The starting design was a nanobody modeled against ribose-5-phosphate isomerase from Clostridium, with its CDR loops and part of its framework set against a largely helical patch.

Target: MKQDALDDLLEFVLGINGMSLEDMVDFLRKKENLYMLILIMKDYHFLHDKRVKEILGEHNKNINSTLRKAEEKILINSSFREKYFRIDEKIKKII

Starting design: QVQLQESGGGLVQPGGSLRLSCAASGTDISLSVMGWYRQAPGKERELVASITRRGFTYYAESVEGRFTISRDNVKNTLYLQMNSLKPEDTAMYYCRDLYSGSWGQGTQVTVSS

Numbering runs sequentially along each chain, not by an antibody scheme. The binder's CDRs surrounded target Glu11, with salt bridges to Asp8 and Asp23 on either side, while framework Tyr37 and Leu47 met target Gly18. All structures and binding changes here were computed, not observed. Below, edited residues are the binder's, and the residues they touched are the target's.

The first variant changed isoleucine 29 to serine, valine 33 to alanine and tyrosine 99 to tryptophan. Ile29 had no steady contact, Val33 rested against Glu11, and Tyr99 hydrogen-bonded to Glu11 and touched Leu14. In predicted binding, this was an improvement over the starting design, and it became the running best. Ala33 still met Glu11, while Trp99 gave up the hydrogen bond but added Leu10 and Leu21. The larger ring plausibly covered these leucines better, though no edit was isolated.

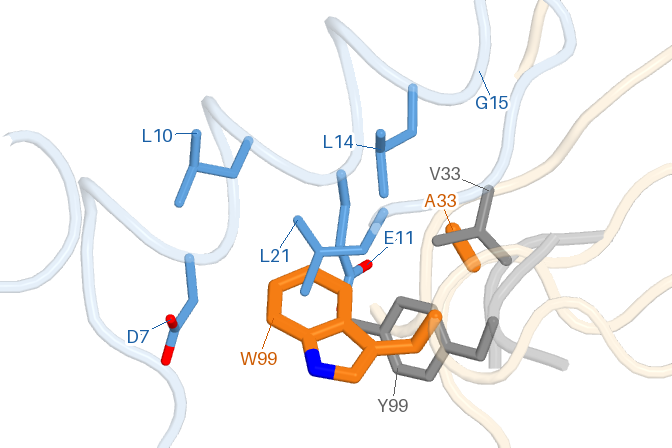
Tyrosine 99 to tryptophan and valine 33 to alanine near target Leu10, Glu11, Leu14 and Leu21, with old side chains gray, new ones orange and target residues blue. Here and below, any dashes link polar atoms that lie close in one sampled model; the text counts only contacts that most of the models share.

Next came threonine 52 to isoleucine, phenylalanine 56 to aspartate and tryptophan 99 to tyrosine. Thr52 had touched Glu11, Phe56 Ile94, and Trp99 the leucine patch. Predicted binding was severely impaired. The variant could not be placed reliably, perhaps because it shrank one hydrophobic contact and put a charge at another.

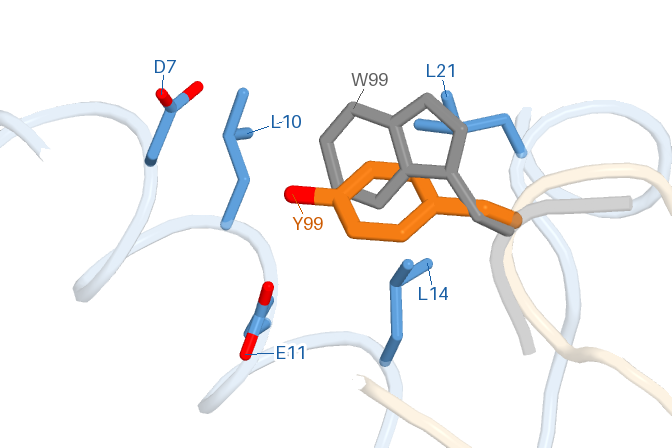
Tryptophan 99 to tyrosine near target Leu10, Glu11, Leu14 and Leu21.

Another variant combined phenylalanine 56 to tyrosine, tyrosine 58 to phenylalanine and glycine 101 to histidine. These positions had met Ile94, Ile16 and, faintly, Ser20. The modeling suggested much looser binding than the running best. No dependable complex emerged to explain it.

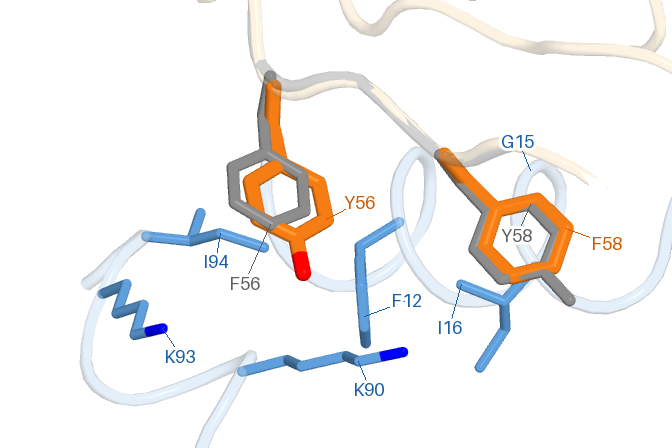
Phenylalanine 56 to tyrosine and tyrosine 58 to phenylalanine, laid onto the earlier pose near target Ile16 and Ile94.

Threonine 52 to serine, phenylalanine 56 to serine and tyrosine 58 to glycine replaced side chains lying against Glu11, Ile94 and Ile16. With these introduced, computed affinity fell sharply. The binding position became uncertain, probably because so much nonpolar surface was removed from CDR2.

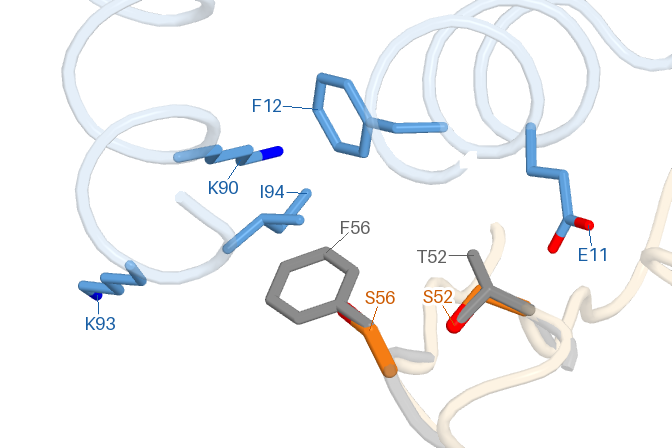
Threonine 52 and phenylalanine 56 to serine, laid onto the earlier pose near target Glu11, Phe12 and Ile94.

Serine 50 to valine was paired with arginine 54 to tyrosine. Ser50 had hydrogen-bonded to the Gly15 backbone, and Arg54 had formed a salt bridge with Asp8. In predicted binding, this was a large step backward. No trustworthy pose was found; valine lacks the hydroxyl and tyrosine the charge, so either loss could have mattered.

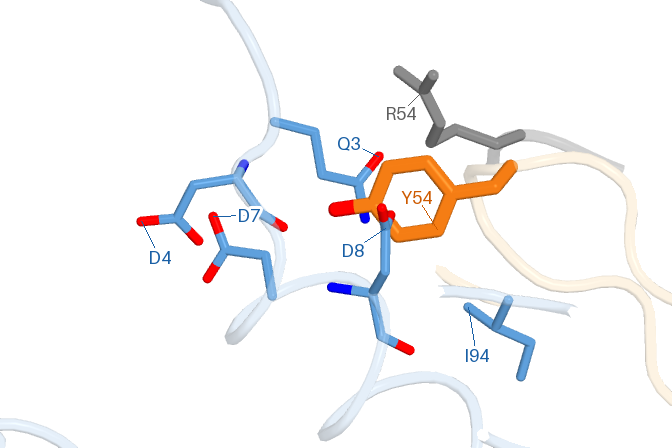
Arginine 54 to tyrosine, laid onto the earlier pose near target Gln3, Asp7 and Asp8.

Serine 32 to arginine and serine 100 to threonine altered residues that only grazed Glu11 and Glu22, respectively. Predicted binding improved, and both edits were carried forward. Arg32 formed a salt bridge with Asp7 and lay along Glu11, the Ala33 backbone gained a hydrogen bond to Glu11, and Thr100 made no lasting contact. A positive charge facing this acidic helix was the likely benefit, although arginine was not tried alone.

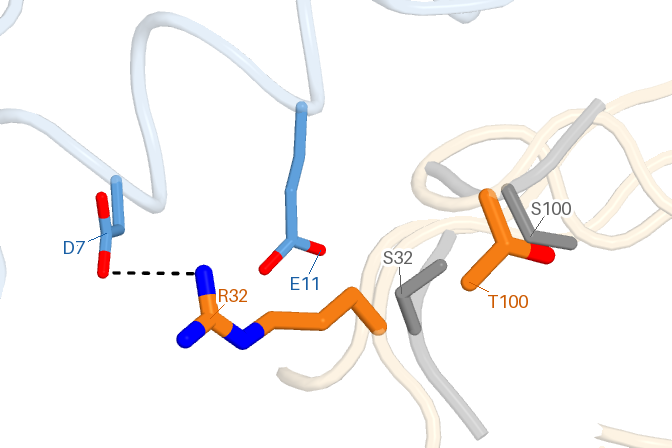
Serine 32 to arginine and serine 100 to threonine, with target Asp7 and Glu11.

Phenylalanine 56 to leucine came with glycine 101 to aspartate. Phe56 now touched Lys93 and Ile94, while Gly101 brushed Ser20. The modeled complex suggested greatly loosened binding. Leu56 met Phe12 and Ile94. Asp101 hydrogen-bonded to Ser20 but sat near Glu22 and Asp23, so repulsion between like charges may have contributed.

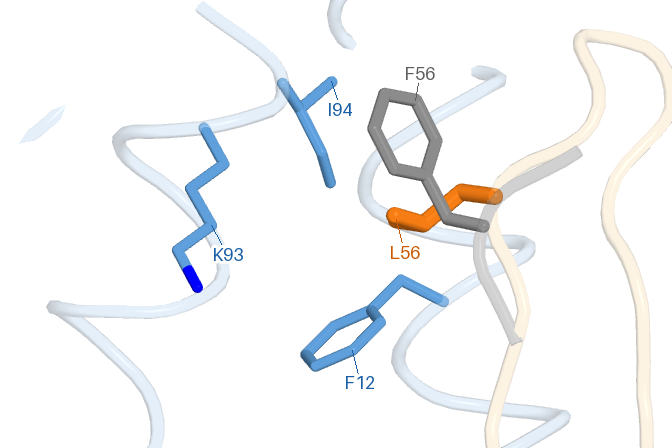
Phenylalanine 56 to leucine near target Phe12, Lys93 and Ile94.

The same two positions changed again, phenylalanine 56 to tyrosine and glycine 101 to serine, along with tyrosine 58 to methionine, which replaced the ring against Ile16. Computed affinity fell. Ser101 hydrogen-bonded to Ser20 and the Glu22 backbone, but Tyr56 held no steady contact and Met58 only skimmed the surface. The new bonds apparently could not offset the lost hydrophobic contacts.

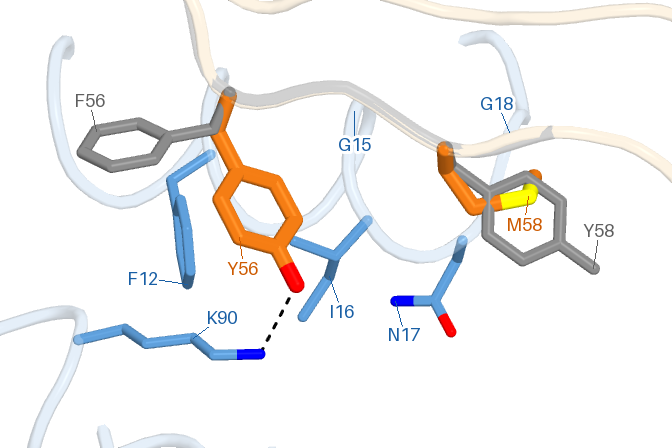
Phenylalanine 56 to tyrosine and tyrosine 58 to methionine near target Phe12 and Ile16, with the old binder laid onto the new pose.

Leucine 98 to isoleucine was tried alone. Leu98 had nestled against Leu14 and made a backbone-to-backbone hydrogen bond with Leu21. For predicted binding, this was a major setback. The complex could not be modeled with confidence; branching nearer the backbone may have disturbed that close fit.

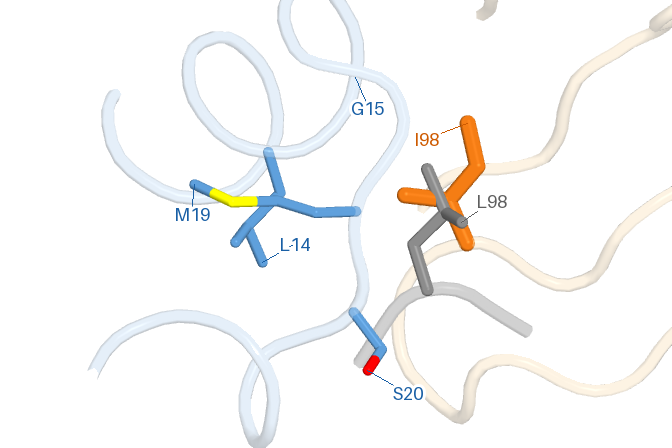
Leucine 98 to isoleucine near target Leu14, Gly15 and Met19.

Aspartate 28 to asparagine changed a CDR1 residue with no steady target contact. Predicted binding improved, making this the running best. Asn28 also stayed clear of the target, so contacts did not explain the gain. Removing a negative charge may have suited the acidic surface from a distance.

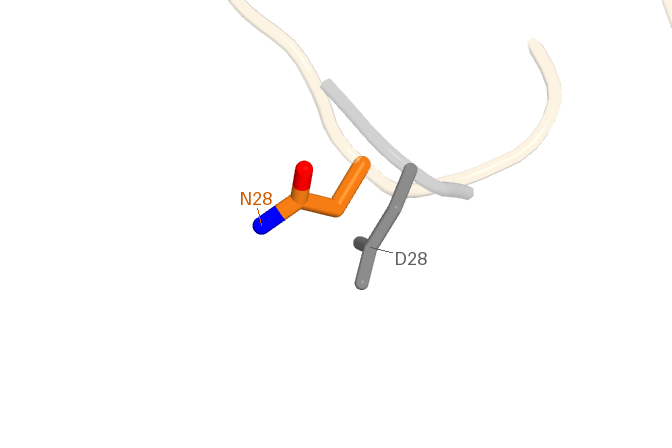
Aspartate 28 to asparagine, with no target residue close enough to draw.

Arginine 53 to glutamine accompanied leucine 98 to tyrosine. Arg53 had touched Gln3 and bonded to Glu11 through its own backbone, and Leu98 still met Leu14 and Leu21. The model indicated far looser binding. Both backbone bonds survived, and Gln53 added a hydrogen bond to Gln3. Tyr98 touched Leu14 and Gly15, but binder Trp99 lost Leu14, suggesting crowding; the lost positive charge may also have counted.

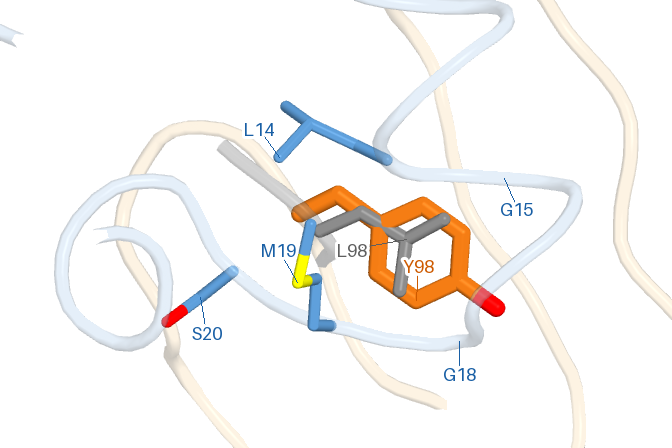
Leucine 98 to tyrosine near target Leu14, Gly15 and Gly18.

Serine 50 to methionine and glycine 101 to leucine replaced the hydroxyl bonded to Gly15 and a glycine at the fringe of Ser20 and Glu22. Computed affinity dropped steeply. No convincing pose resulted, possibly because neither site had room for a bulky nonpolar group.

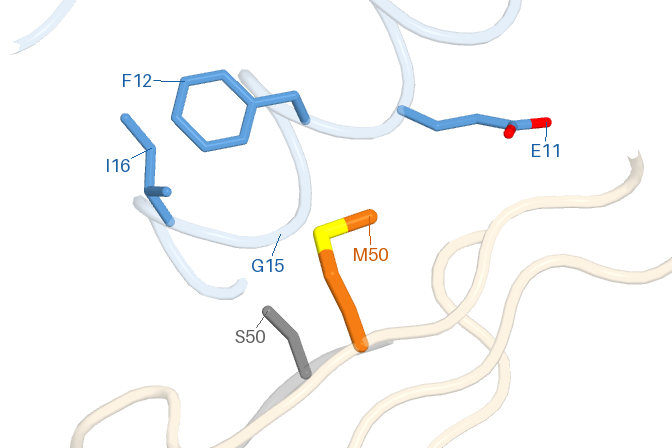
Serine 50 to methionine near target Gly15 and Ile16.

Serine 50 to threonine was combined with leucine 98 to isoleucine, at the contacts with Gly15 and Leu14. Predicted binding took a large step backward, with no reliable placement. Ile98 alone had done the same, so this said little about threonine.

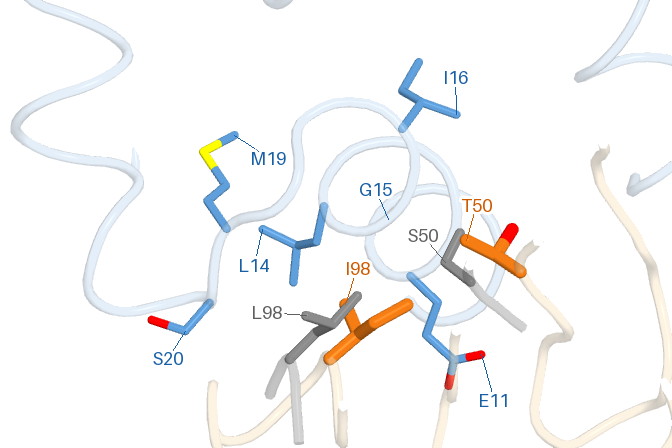
Leucine 98 to isoleucine and serine 50 to threonine near target Leu14 and Gly15.

The next edits were leucine 31 to proline, alanine 33 to leucine and threonine 100 to asparagine. Leu31 had no stable contact, Ala33 sat against Glu11, and Thr100 grazed Glu22. Predicted binding was badly impaired. Pro31 and Asn100 held no contacts. Leu33 reached Leu14 and Gly15 but lost its backbone bond to Glu11, while binder Leu98 lost its hold on Leu14 and Leu21. The larger side chain may have displaced CDR3, though proline could also have reshaped CDR1.

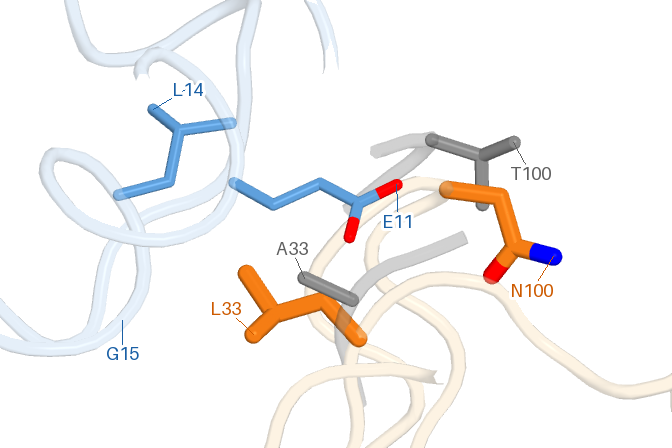
Alanine 33 to leucine and threonine 100 to asparagine, with target Glu11, Leu14 and Gly15.

Arginine 54 to glycine, on its own, changed the residue paired with Asp8. The modeled complex suggested much weaker binding. Gly54 merely brushed Gln3, pointing to the lost salt bridge, although added loop flexibility could have contributed.

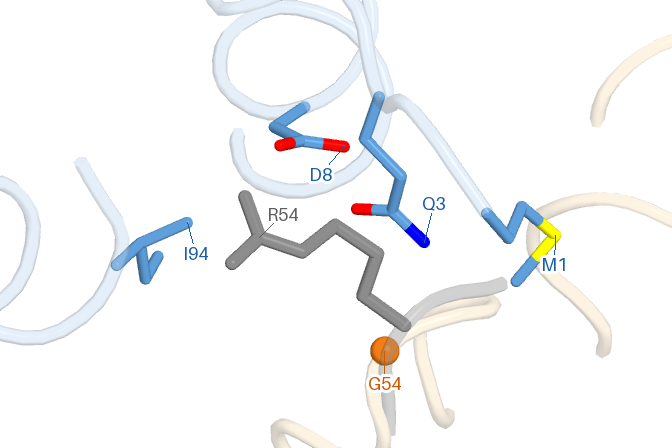
Arginine 54 to glycine near target Gln3 and Asp8.

Serine 50 to asparagine, arginine 96 to glycine and threonine 100 to serine altered the Gly15 hydrogen bond, the Asp23 salt bridge and a glancing contact with Glu22. Computed affinity fell heavily. The pose was unresolved, and disruption of either polar anchor could have been responsible.

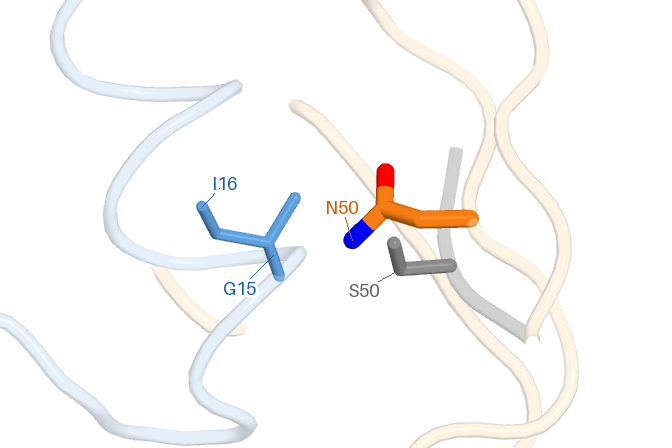
Serine 50 to asparagine near target Gly15 and Ile16.

Leucine 98 to tyrosine was also tried alone, at the position meeting Leu14 and Leu21. In predicted binding, it fell far behind the running best. No credible pose emerged, consistent with the ring fitting poorly even with binder Arg53 retained.

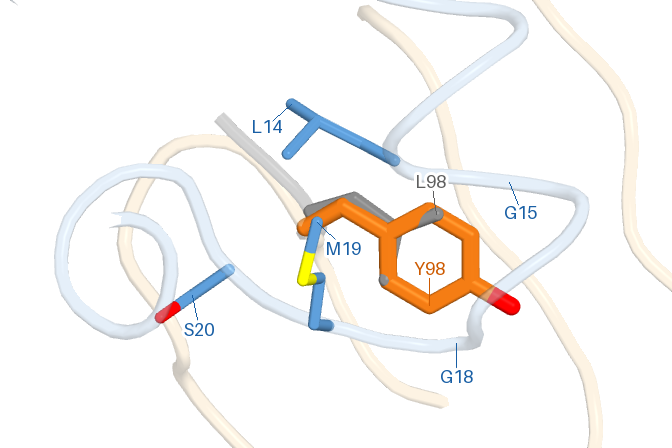
Leucine 98 to tyrosine near target Leu14, Gly15 and Met19.

The best design overall carried Asn28, Ser29, Arg32, Ala33, Trp99 and Thr100. It was predicted to bind far better than the start, with moderate confidence in its interface.

Final design: QVQLQESGGGLVQPGGSLRLSCAASGTNSSLRAMGWYRQAPGKERELVASITRRGFTYYAESVEGRFTISRDNVKNTLYLQMNSLKPEDTAMYYCRDLWTGSWGQGTQVTVSS

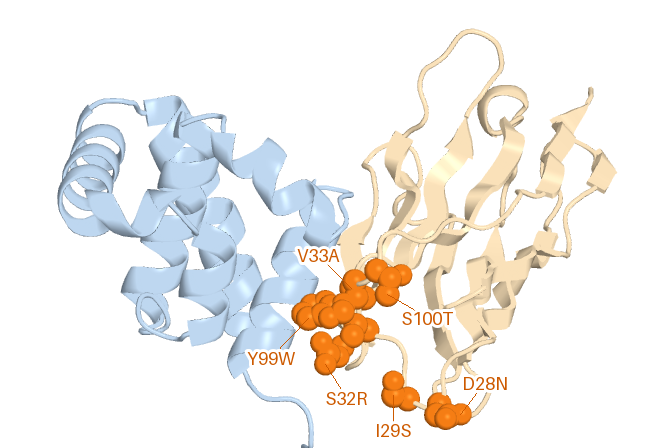
The final complex, with the target pale blue, the binder pale orange and side chains that differ from the start as orange spheres.

For this target, the predictions favored positive charges facing its acidic residues: binder Arg32 at Asp7, Arg54 at Asp8 and Arg96 at Asp23. They favored leucine at binder position 98 against Leu14, tryptophan at 99 across the leucine patch, and Phe56 and Tyr58 against Ile94 and Ile16. Small residues suited the close approaches, with binder Ala33 at Glu11 and Ser50 bonded to the Gly15 backbone. The clearest things to avoid were isoleucine or tyrosine at 98 and glycine at 54, each tested alone. Evidence from combined edits also argued against bulk at 33 or 50, loss of the CDR2 aromatics, and negative charge near target Glu22 and Asp23.